# Mutating a nanobody against enamine/imine deaminase

The target is enamine/imine deaminase, an enzyme that hydrolyses reactive intermediates of amino acid metabolism. The site is a largely helical surface bordered by loops, mixing charged and nonpolar side chains.

Target sequence: MKIERHHSQPRLSASVGYGDLIFLSGQTPVSSDDDIRQQTREVLAKIDALLAEAGSDNRHILSAQVWLKTMARDFAGFNEVWVAWMPEGHSPARAAVQAEMARPDILVEVMVTAVRS

The binder is a 123-residue nanobody with this starting sequence: EVQLVESGGGVVQPGGSLRLSCAASGFTSGPYAVYWYRQAAGIERELIASISASGATWYVDSVKGRFTISRDNSENTMYLQMNSLRAEDTGLYYCAAIYRIISGRRVSFEKYWGQGTLVTVSS

Predicted structure:
Amino acid sequence: MKIERHHSQPRLSASVGYGDLIFLSGQTPVSSDDDIRQQTREVLAKIDALLAEAGSDNRHILSAQVWLKTMARDFAGFNEVWVAWMPEGHSPARAAVQAEMARPDILVEVMVTAVRS
Amino acid sequence: EVQLVESGGGVVQPGGSLRLSCAASGFTSGPYAVYWYRQAAGIERELIASISASGATWYVDSVKGRFTISRDNSENTMYLQMNSLRAEDTGLYYCAAIYRIISGRRVSFEKYWGQGTLVTVSS
């Protein structure tokens, strides 16, 4: 099987395909506002766009890794947006953990693996 | 030059309707997400509606059932239909949208804002 890379840069590709599997790079917010709900909506919009390009959608996500800057403060707000975005019955295997982020204004990063629909 | 421009604001009586438009120009692709924000005097700008590239919508409770967000990708225009307007809906309404920007080999996602359109609900 061939590895397909889309929107490649020296450090990463936005998506990597292998057969029906789609691996997205971790997605971070667009804005720097200290608002977990706004940042999460932005991250999920970028994931929607990248999945659509790859012939998939949020009904076909297999796994999700979530990194939060401040778990105690932001986990509930993140989950409100996540649950509202996730179609009923299609939640992926998910882990959410606290981590030091690449920049201090980043509250959330999400990396998903999906299958073509 | 890329830009978003809102229109359709005005003065309306309680119970009335307005349709706001957000026209996009200068972009090479459609938006990945569209947002409408409302800012009343003395209050922080509040997200009131969003629509994703896949068509999934979200509304804040205070407008749910009264407002409808939509997009017409063929016309590069995004809309907010506002029905059953109340005095509390008075404020500046901003559209915002996320676009993917491709520059050479770099891909970035950028959020753009309009200048706002005023909605006044008064008797």
């Amino acid at each position: 099987m061939k590895i397909e890379r889309h929107h490649s840069q020296p450090r990463l590709s936005a998506s990597v395909g292998y057969g029906d599997l789609i691996f997205l790079s971790g997605q971070t917010p667009v804005s720097s506002d200290d608002d977990i709900r706004q940042q999460t909506r932005e991250v999920l919009a970028k994931i929607d766009a990248l999945l659509a390009e790859a012939g998939s959608d949020n009904r076909h996500i297999l796994s999700a890794q979530v990194w939060l800057k401040t778990m105690a403060r932001d986990f509930a707000g993140f989950n409100e947006v996540w649950v509202a975005w996730m179609p009923e019955g299609h939640s992926p295997a998910r882990a959410a953990v606290q981590a030091e982020m690449a920049r201090p204004d980043i509250l959330v990063e999400v990396m998903v693996t999906a299958v073509r629909s | 030059e890329v830009q978003l421009v809102e229109s359709g604001g005005g003065v309306v009586q309680p119970g009335g309707s307005l349709r706001l438009s957000c026209a996009a120009s200068g972009f090479t692709s459609g938006p990945y997400a569209v947002y409408w924000y409302r800012q009343a005097a003395g209050i922080e700008r509040e997200l009131i509606a969003s629509i994703s590239a896949s068509g999934a919508t979200w509304y804040v409770d205070s407008v749910k059932g009264r407002f409808t967000i939509s997009r017409d990708n063929s016309e590069n225009t995004m809309y907010l239909q506002m029905n059953s307007l109340r005095a509390e809906d008075t404020g500046l309404y901003y559209c915002a949208a996320i676009y993917r920007i491709i520059s050479g080999r770099r891909v970035s996602f950028e959020k753009y804002w309009g200048q706002g359109t005023l909605v006044t609900v008064s008797s």

Residues are numbered sequentially along each chain, not by an antibody scheme. All mutations are in the binder, whose recognition loops are CDR1, CDR2 and CDR3. Each step modifies the incumbent, the best design so far, and is compared with it. All structures and outcomes here come from computation, and none has been checked by experiment.

## Step 1: A56L

Binder Ala56, in CDR2, has no stable contact with the target. How does A56L alter the way the binder is predicted to recognise the target?

Prediction: Recognition is essentially unchanged, and the starting design stays. Leu56 reaches target Trp85, but this added nonpolar contact brings no clear benefit.

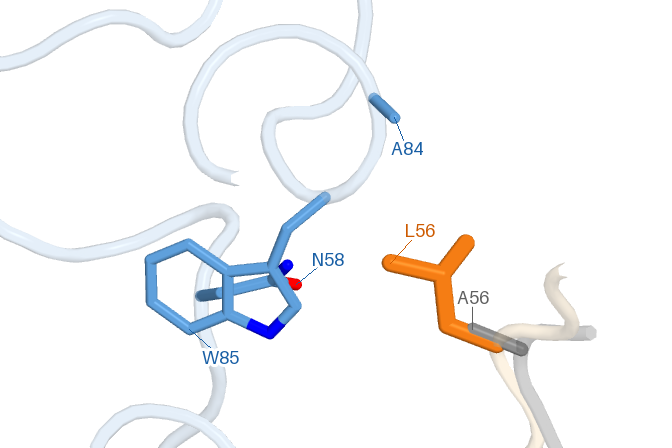
A56L is shown with the old side chain in gray, the new one in orange, and target Asn58, Ala84 and Trp85 in blue. Only one of the repeated predictions is pictured each time, with dashes for its possible hydrogen bonds; the text goes by what most predictions agree on, which may be fewer bonds.

## Step 2: S52T

Binder Ser52, in CDR2, grazes target Asp48. Is the S52T variant expected to bind worse than the incumbent?

Prediction: No, it is about equivalent, and serine stays. Threonine keeps the hydroxyl and the same marginal contact, so its extra methyl group seems to matter little.

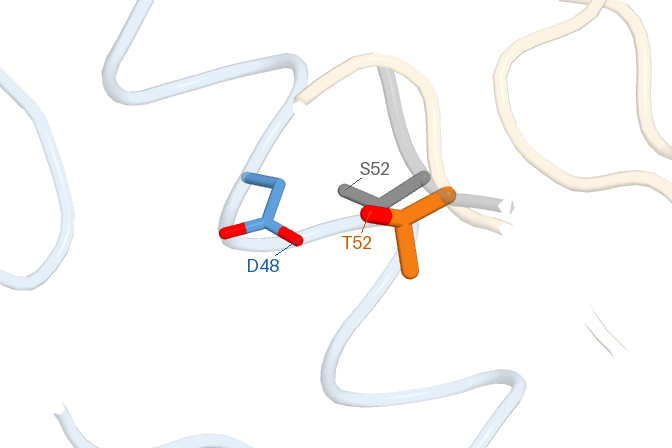
S52T is shown beside target Asp48.

## Step 3: K111D

Binder Lys111, in CDR3, rests against target Val30 and forms a salt bridge with target Glu42. Compared with the incumbent, does K111D improve predicted binding?

Prediction: No, modelled binding declines, and lysine stays. The variant cannot be placed reliably on the target. Aspartate reverses the charge and may be repelled by Glu42.

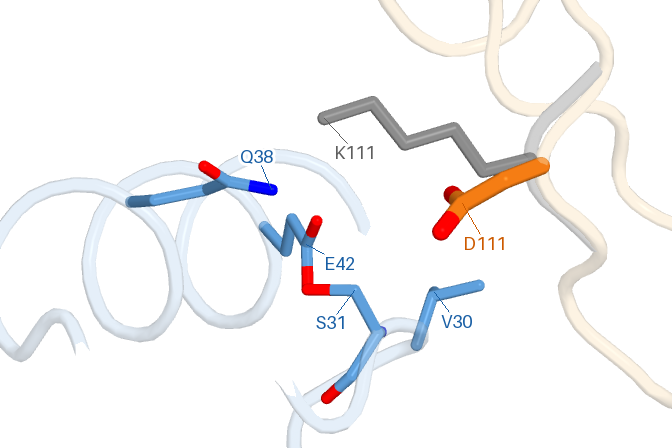
K111D is overlaid on the earlier pose near target Val30, Ser31, Gln38 and Glu42.

## Step 4: Y32N

Binder Tyr32, in CDR1, lies against Ala49 on the target's helix. What does Y32N do to predicted recognition?

Prediction: Recognition improves, and Y32N is carried forward. Asn32 still meets Ala49, while binder Ile98 loses its contact with target Val30. A smaller polar residue may fit more comfortably, but the contacts do not explain the gain.

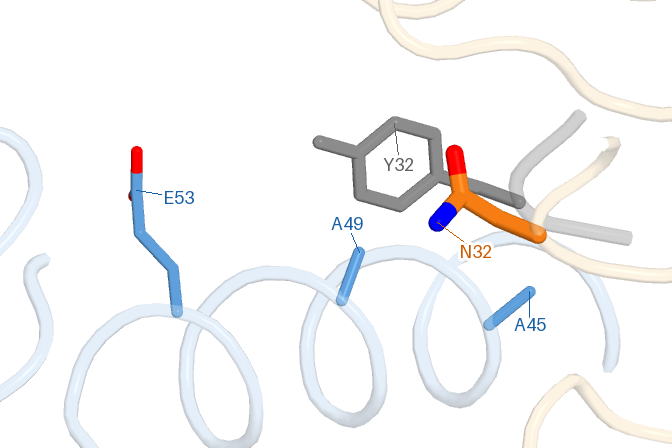
Y32N appears with target Ala45, Ala49 and Glu53.

## Step 5: K111Y

In the new incumbent, binder Lys111 still pairs with target Glu42. Is the K111Y variant predicted to be the poorer binder?

Prediction: Yes, it is far worse and is dropped. No dependable binding orientation emerges. Tyrosine removes the positive charge, and its rigid ring may be hard to accommodate.

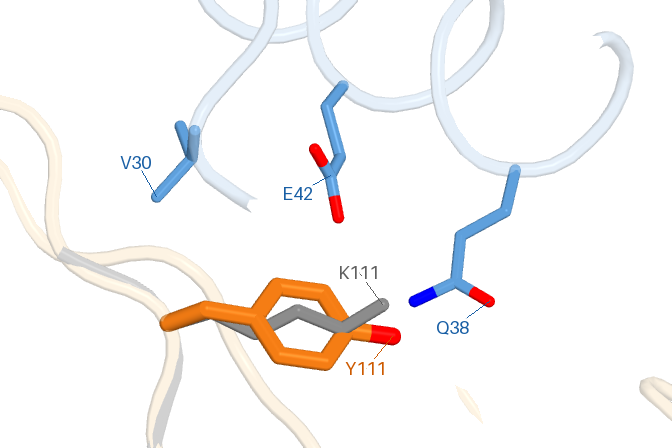
K111Y is overlaid on the earlier pose near target Val30, Gln38 and Glu42.

## Step 6: K111L

K111L replaces the same binder lysine, the partner of target Glu42, with a branched nonpolar residue. Does this version improve on the incumbent's computed binding?

Prediction: No, computed binding is on a par, so lysine stays. Leu111 only brushes target Val30 and Ser31, and binder Arg105 loses its backbone hydrogen bond to target Gln9. The salt bridge therefore appears dispensable, perhaps because leucine can stand in for lysine's hydrocarbon stem.

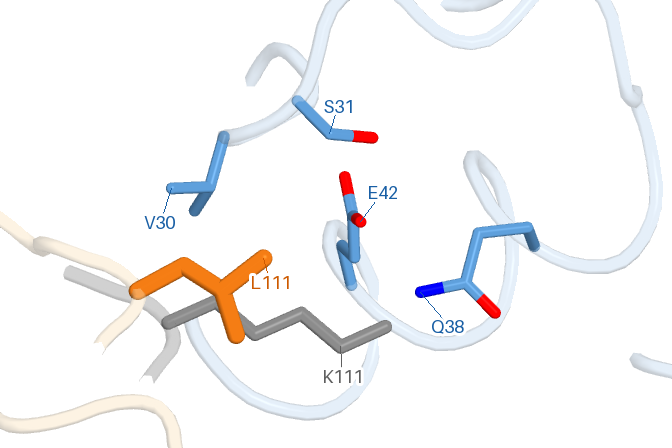
K111L appears with target Val30, Ser31, Gln38 and Glu42.

## Step 7: F109S

Binder Phe109, in CDR3, nestles against target Lys46, Ala49 and Leu50. How does F109S affect modelled recognition?

Prediction: Recognition worsens sharply, and phenylalanine stays. The binder's position becomes uncertain. Serine is probably too small and polar to cover the nonpolar patch formed by Ala49, Leu50 and the stem of Lys46.

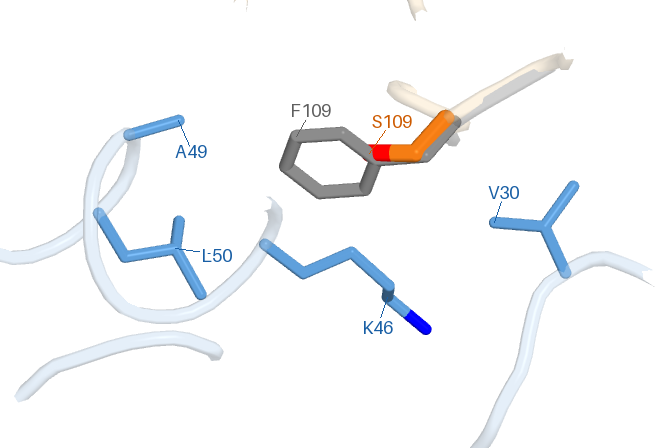
F109S is overlaid on the earlier pose near target Val30, Lys46, Ala49 and Leu50.

## Step 8: F109E

F109E puts an acid where the binder's ring meets target Lys46, Ala49 and Leu50. Is this variant expected to bind worse than the incumbent?

Prediction: Yes, it is much worse and is discarded. The model yields no trustworthy complex. Glutamate could in principle pair with Lys46, but burying a charge and losing the ring probably cost more.

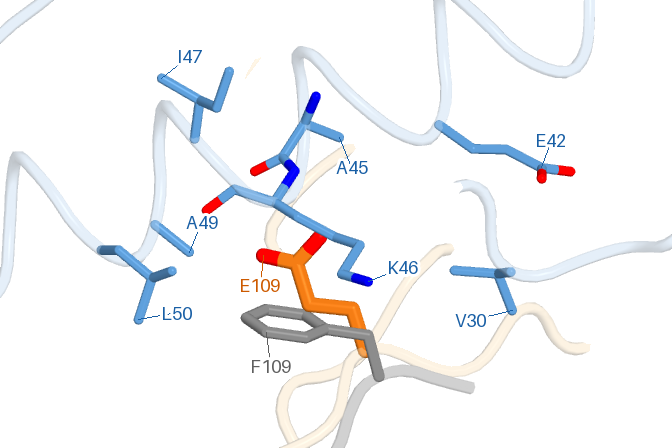
F109E is overlaid on the earlier pose among target residues including Lys46, Ala49 and Leu50.

## Step 9: S52R

Binder Ser52 sits just within reach of target Asp48. Does the S52R version have better predicted binding than the incumbent?

Prediction: No, predicted binding falls steeply, and serine stays. Despite the nearby acid, the variant finds no convincing placement. Since threonine is tolerated, arginine's length or charge is the likely problem.

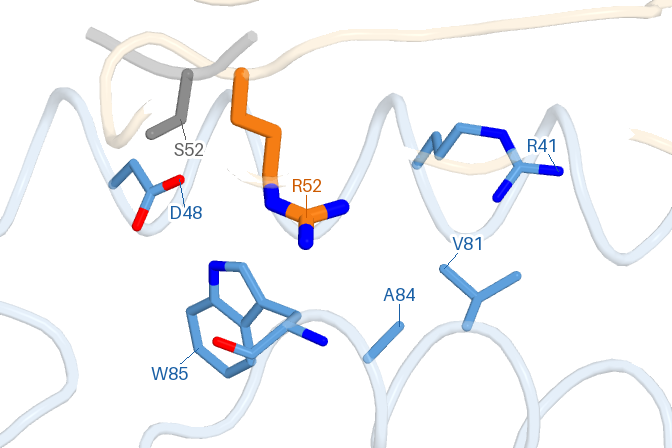
S52R appears with target Arg41, Asp48, Val81, Ala84 and Trp85.

## Step 10: K111Q

K111Q exchanges binder Lys111, salt-bridged to target Glu42, for a neutral amide. How does predicted recognition respond?

Prediction: Recognition worsens greatly, and the incumbent stands. The bound arrangement is unresolved. Charge loss alone cannot explain this, since leucine is tolerated; a polar amide may substitute poorly for lysine's hydrocarbon stem.

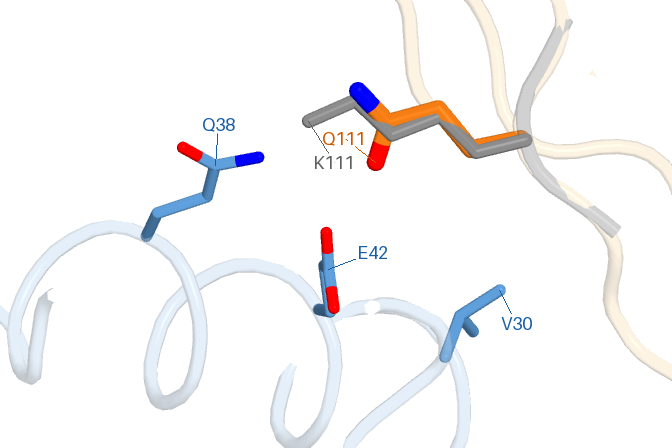
K111Q is overlaid on the earlier pose near target Val30, Gln38 and Glu42.

## Step 11: Y35V

Binder Tyr35, in CDR1, leans on target Arg41. Is the Y35V variant computed to bind less well than the incumbent?

Prediction: Yes, it is far worse, so tyrosine stays. No reliable complex emerges. Valine probably lacks the reach and broad surface that the ring offers the target's helix.

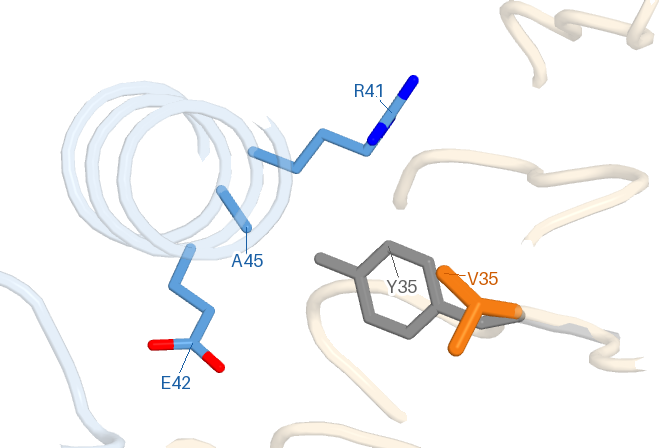
Y35V is overlaid on the earlier pose near target Arg41, Glu42 and Ala45.

## Step 12: V107M

Binder Val107, in CDR3, contacts His7 in a target loop. Compared with the incumbent, does V107M improve modelled binding?

Prediction: Yes, modelled binding improves greatly, and V107M joins Y32N. Met107 keeps the His7 contact. Binder Ile98 regains target Val30, and binder Arg100 now rests on target Ala49 and hydrogen-bonds to its backbone. The longer, more flexible methionine may let the whole of CDR3 settle better.

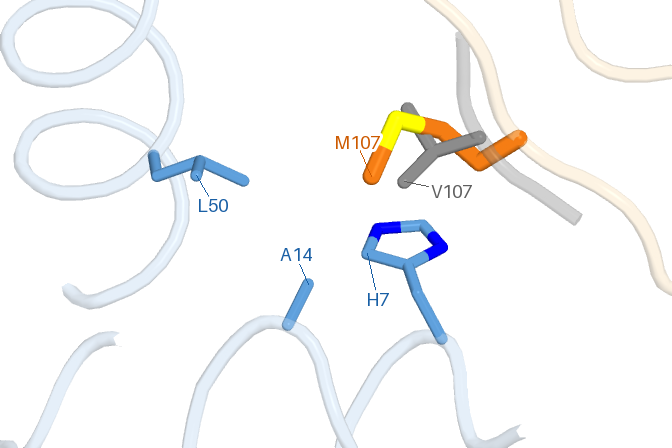
V107M appears with target His7, Ala14 and Leu50.

## Step 13: R105K

Binder Arg105, in CDR3, makes a backbone hydrogen bond to target Gln9. How does R105K alter predicted recognition?

Prediction: Recognition is about the same, and arginine stays. Lys105 keeps the positive charge but only skims Gln9, suggesting that this hydrogen bond contributes little.

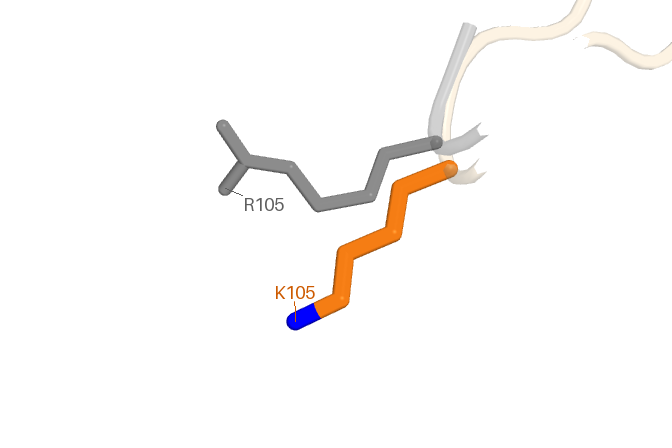
R105K is shown with no target residue close enough to draw.

## Step 14: F109Y

F109Y adds a hydroxyl to the binder ring that covers target Lys46, Ala49 and Leu50. Is this variant expected to bind worse than the incumbent?

Prediction: Yes, it is worse by a wide margin and is dropped. Tyr109 touches target Val30 and Lys46 but leaves Ala49 and Leu50, and binder Arg100 also loses its hold on Ala49. The hydroxyl probably suits the nonpolar patch poorly and displaces the ring.

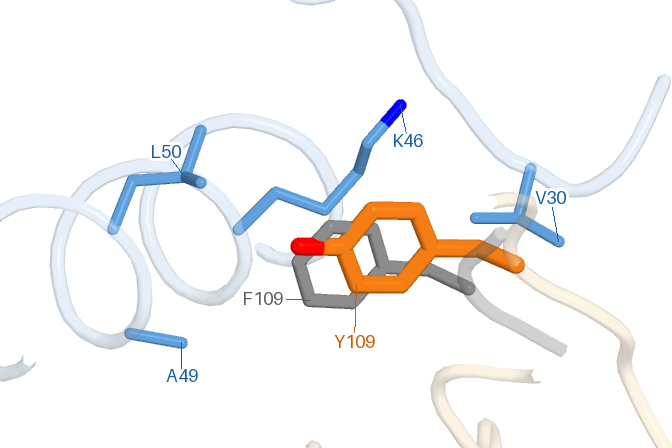
F109Y appears with target Val30, Lys46, Ala49 and Leu50.

## Step 15: A33L

Binder Ala33, in CDR1, makes only glancing contact with target Ala45. Does the A33L version surpass the incumbent in predicted binding?

Prediction: Yes, predicted binding improves, and A33L is carried forward. Leu33 presses against target Arg41 and Glu42, while binder Tyr35 gains packing with target Gln38 and Glu42 and a hydrogen bond to the latter. Binder Leu47 leaves target Arg41, and binder Arg100 leaves target Ala49. Filling space beside the helix apparently outweighs those losses.

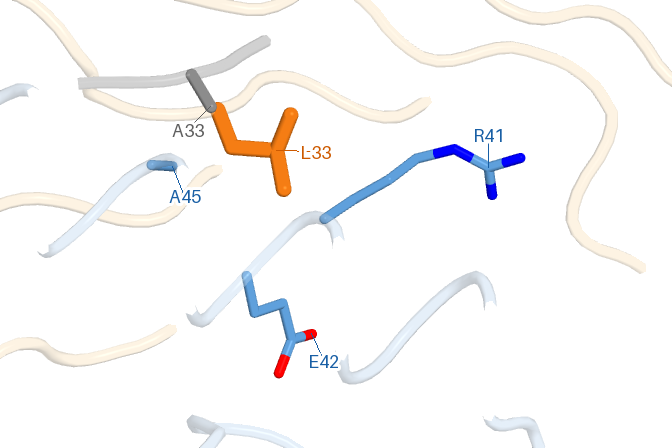
A33L appears with target Arg41, Glu42 and Ala45.

## Step 16: S50Y

Binder Ser50, in CDR2, lightly touches target Arg41. What effect does S50Y have on modelled recognition?

Prediction: Recognition worsens severely, and serine stays. Tyr50 lies against Arg41 and hydrogen-bonds to it, and binder Lys111 recovers its salt bridge with target Glu42. However, binder Tyr35 and Trp58 lose their packing with target Glu42 and Arg41, respectively, and binder Tyr37 loses its hydrogen bond to target Gln38. The large ring probably crowds its neighbours.

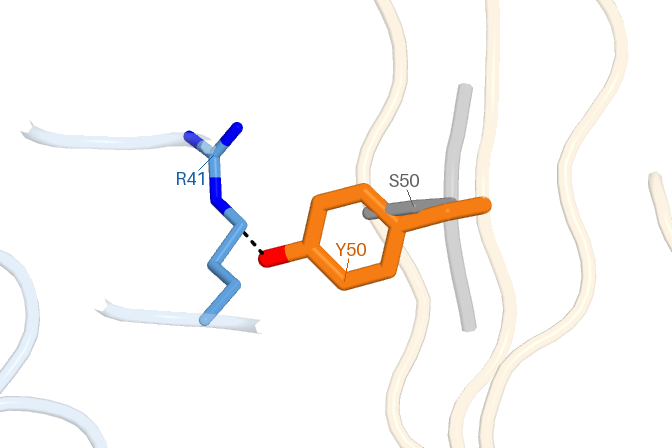
S50Y is shown beside target Arg41.

## Step 17: L33V

Binder Leu33 spans target Arg41 and Glu42. Is the L33V variant predicted to bind more weakly than the incumbent?

Prediction: Yes, it is worse, and leucine stays. Like alanine, Val33 merely grazes target Ala45. Nonpolar character seems insufficient here without leucine's reach.

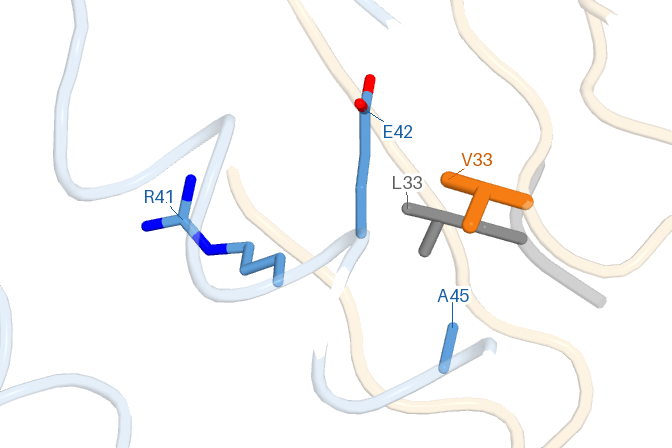
L33V appears with target Arg41, Glu42 and Ala45.

## Step 18: S50F

S50F replaces binder Ser50, at the fringe of target Arg41, with a nonpolar ring. Does this version improve on the incumbent's computed binding?

Prediction: No, computed binding declines, and serine stays. Phe50 meets Arg41, and binder Lys111 again pairs with target Glu42. Neighbouring contacts survive, which may be why the penalty is smaller than for tyrosine, but the contacts do not explain the decline itself.

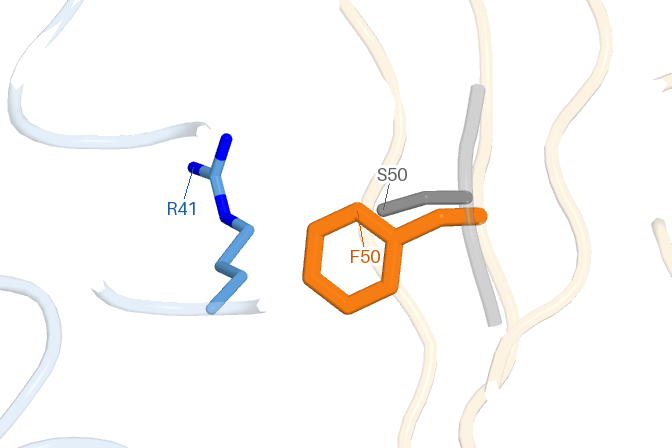
S50F is shown beside target Arg41.

## Step 19: W58Y

Binder Trp58, in CDR2, lies against target Arg41. How does W58Y change predicted recognition?

Prediction: Recognition is effectively unchanged, and tryptophan stays. Tyr58 keeps the contact, suggesting that either aromatic face can support the arginine.

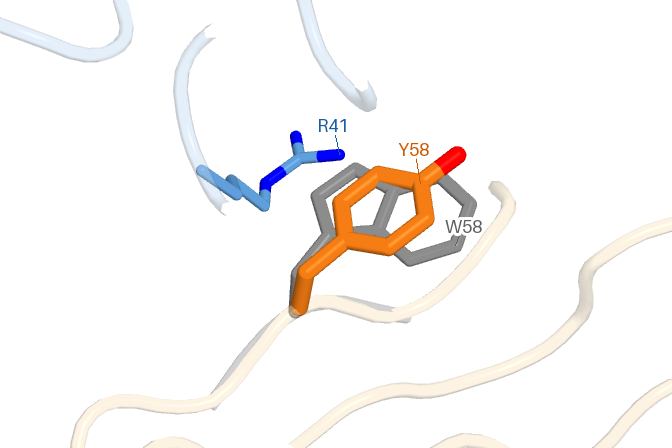
W58Y is shown beside target Arg41.

## What this target wants from a binder

The best design in the series is Y32N/A33L/V107M, which has a confidently modelled interface and is predicted to bind far better than the start.

Final sequence: EVQLVESGGGVVQPGGSLRLSCAASGFTSGPNLVYWYRQAAGIERELIASISASGATWYVDSVKGRFTISRDNSENTMYLQMNSLRAEDTGLYYCAAIYRIISGRRMSFEKYWGQGTLVTVSS

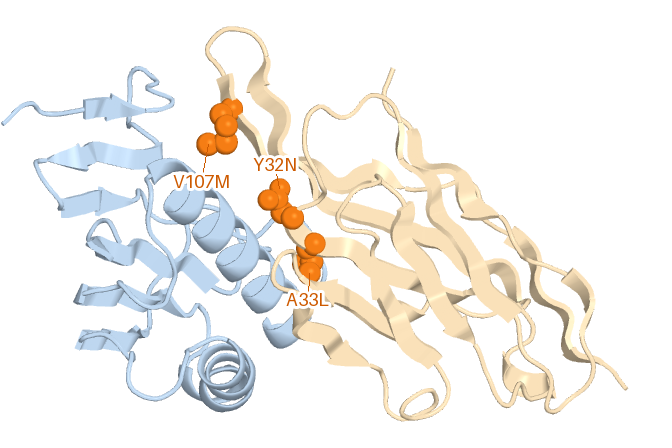
The final complex shows the target in pale blue and the binder in pale orange, with the Y32N/A33L/V107M side chains as orange spheres.

Along target Gln38, Arg41 and Glu42, the predictions favor binder side chains that reach the helix and pack against it: leucine at 33, tyrosine at 35, and tryptophan or tyrosine at 58. Near target Lys46 and Ala49, they strongly favor phenylalanine at binder position 109, and they prefer asparagine to tyrosine at 32. Beside target His7, methionine at binder position 107 does much better than valine.

In the final model, binder Tyr37 and Leu47 also engage target Gln38, binder Ile98 meets target Val30 and Glu42, binder Ile102 touches target His7, and binder Arg100 pairs with target Glu53. No step varies these positions, so their preferences are unknown. Binder Lys111 ends up hydrogen-bonded to target Ser31, and leucine is its only tolerated replacement among those tried.

The predictions argue against serine, glutamate or tyrosine at binder position 109; aspartate, glutamine or tyrosine at 111; and shorter side chains at 33 or 35. They favor keeping 50 and 52 small, since extra bulk can cost more than any contacts it adds.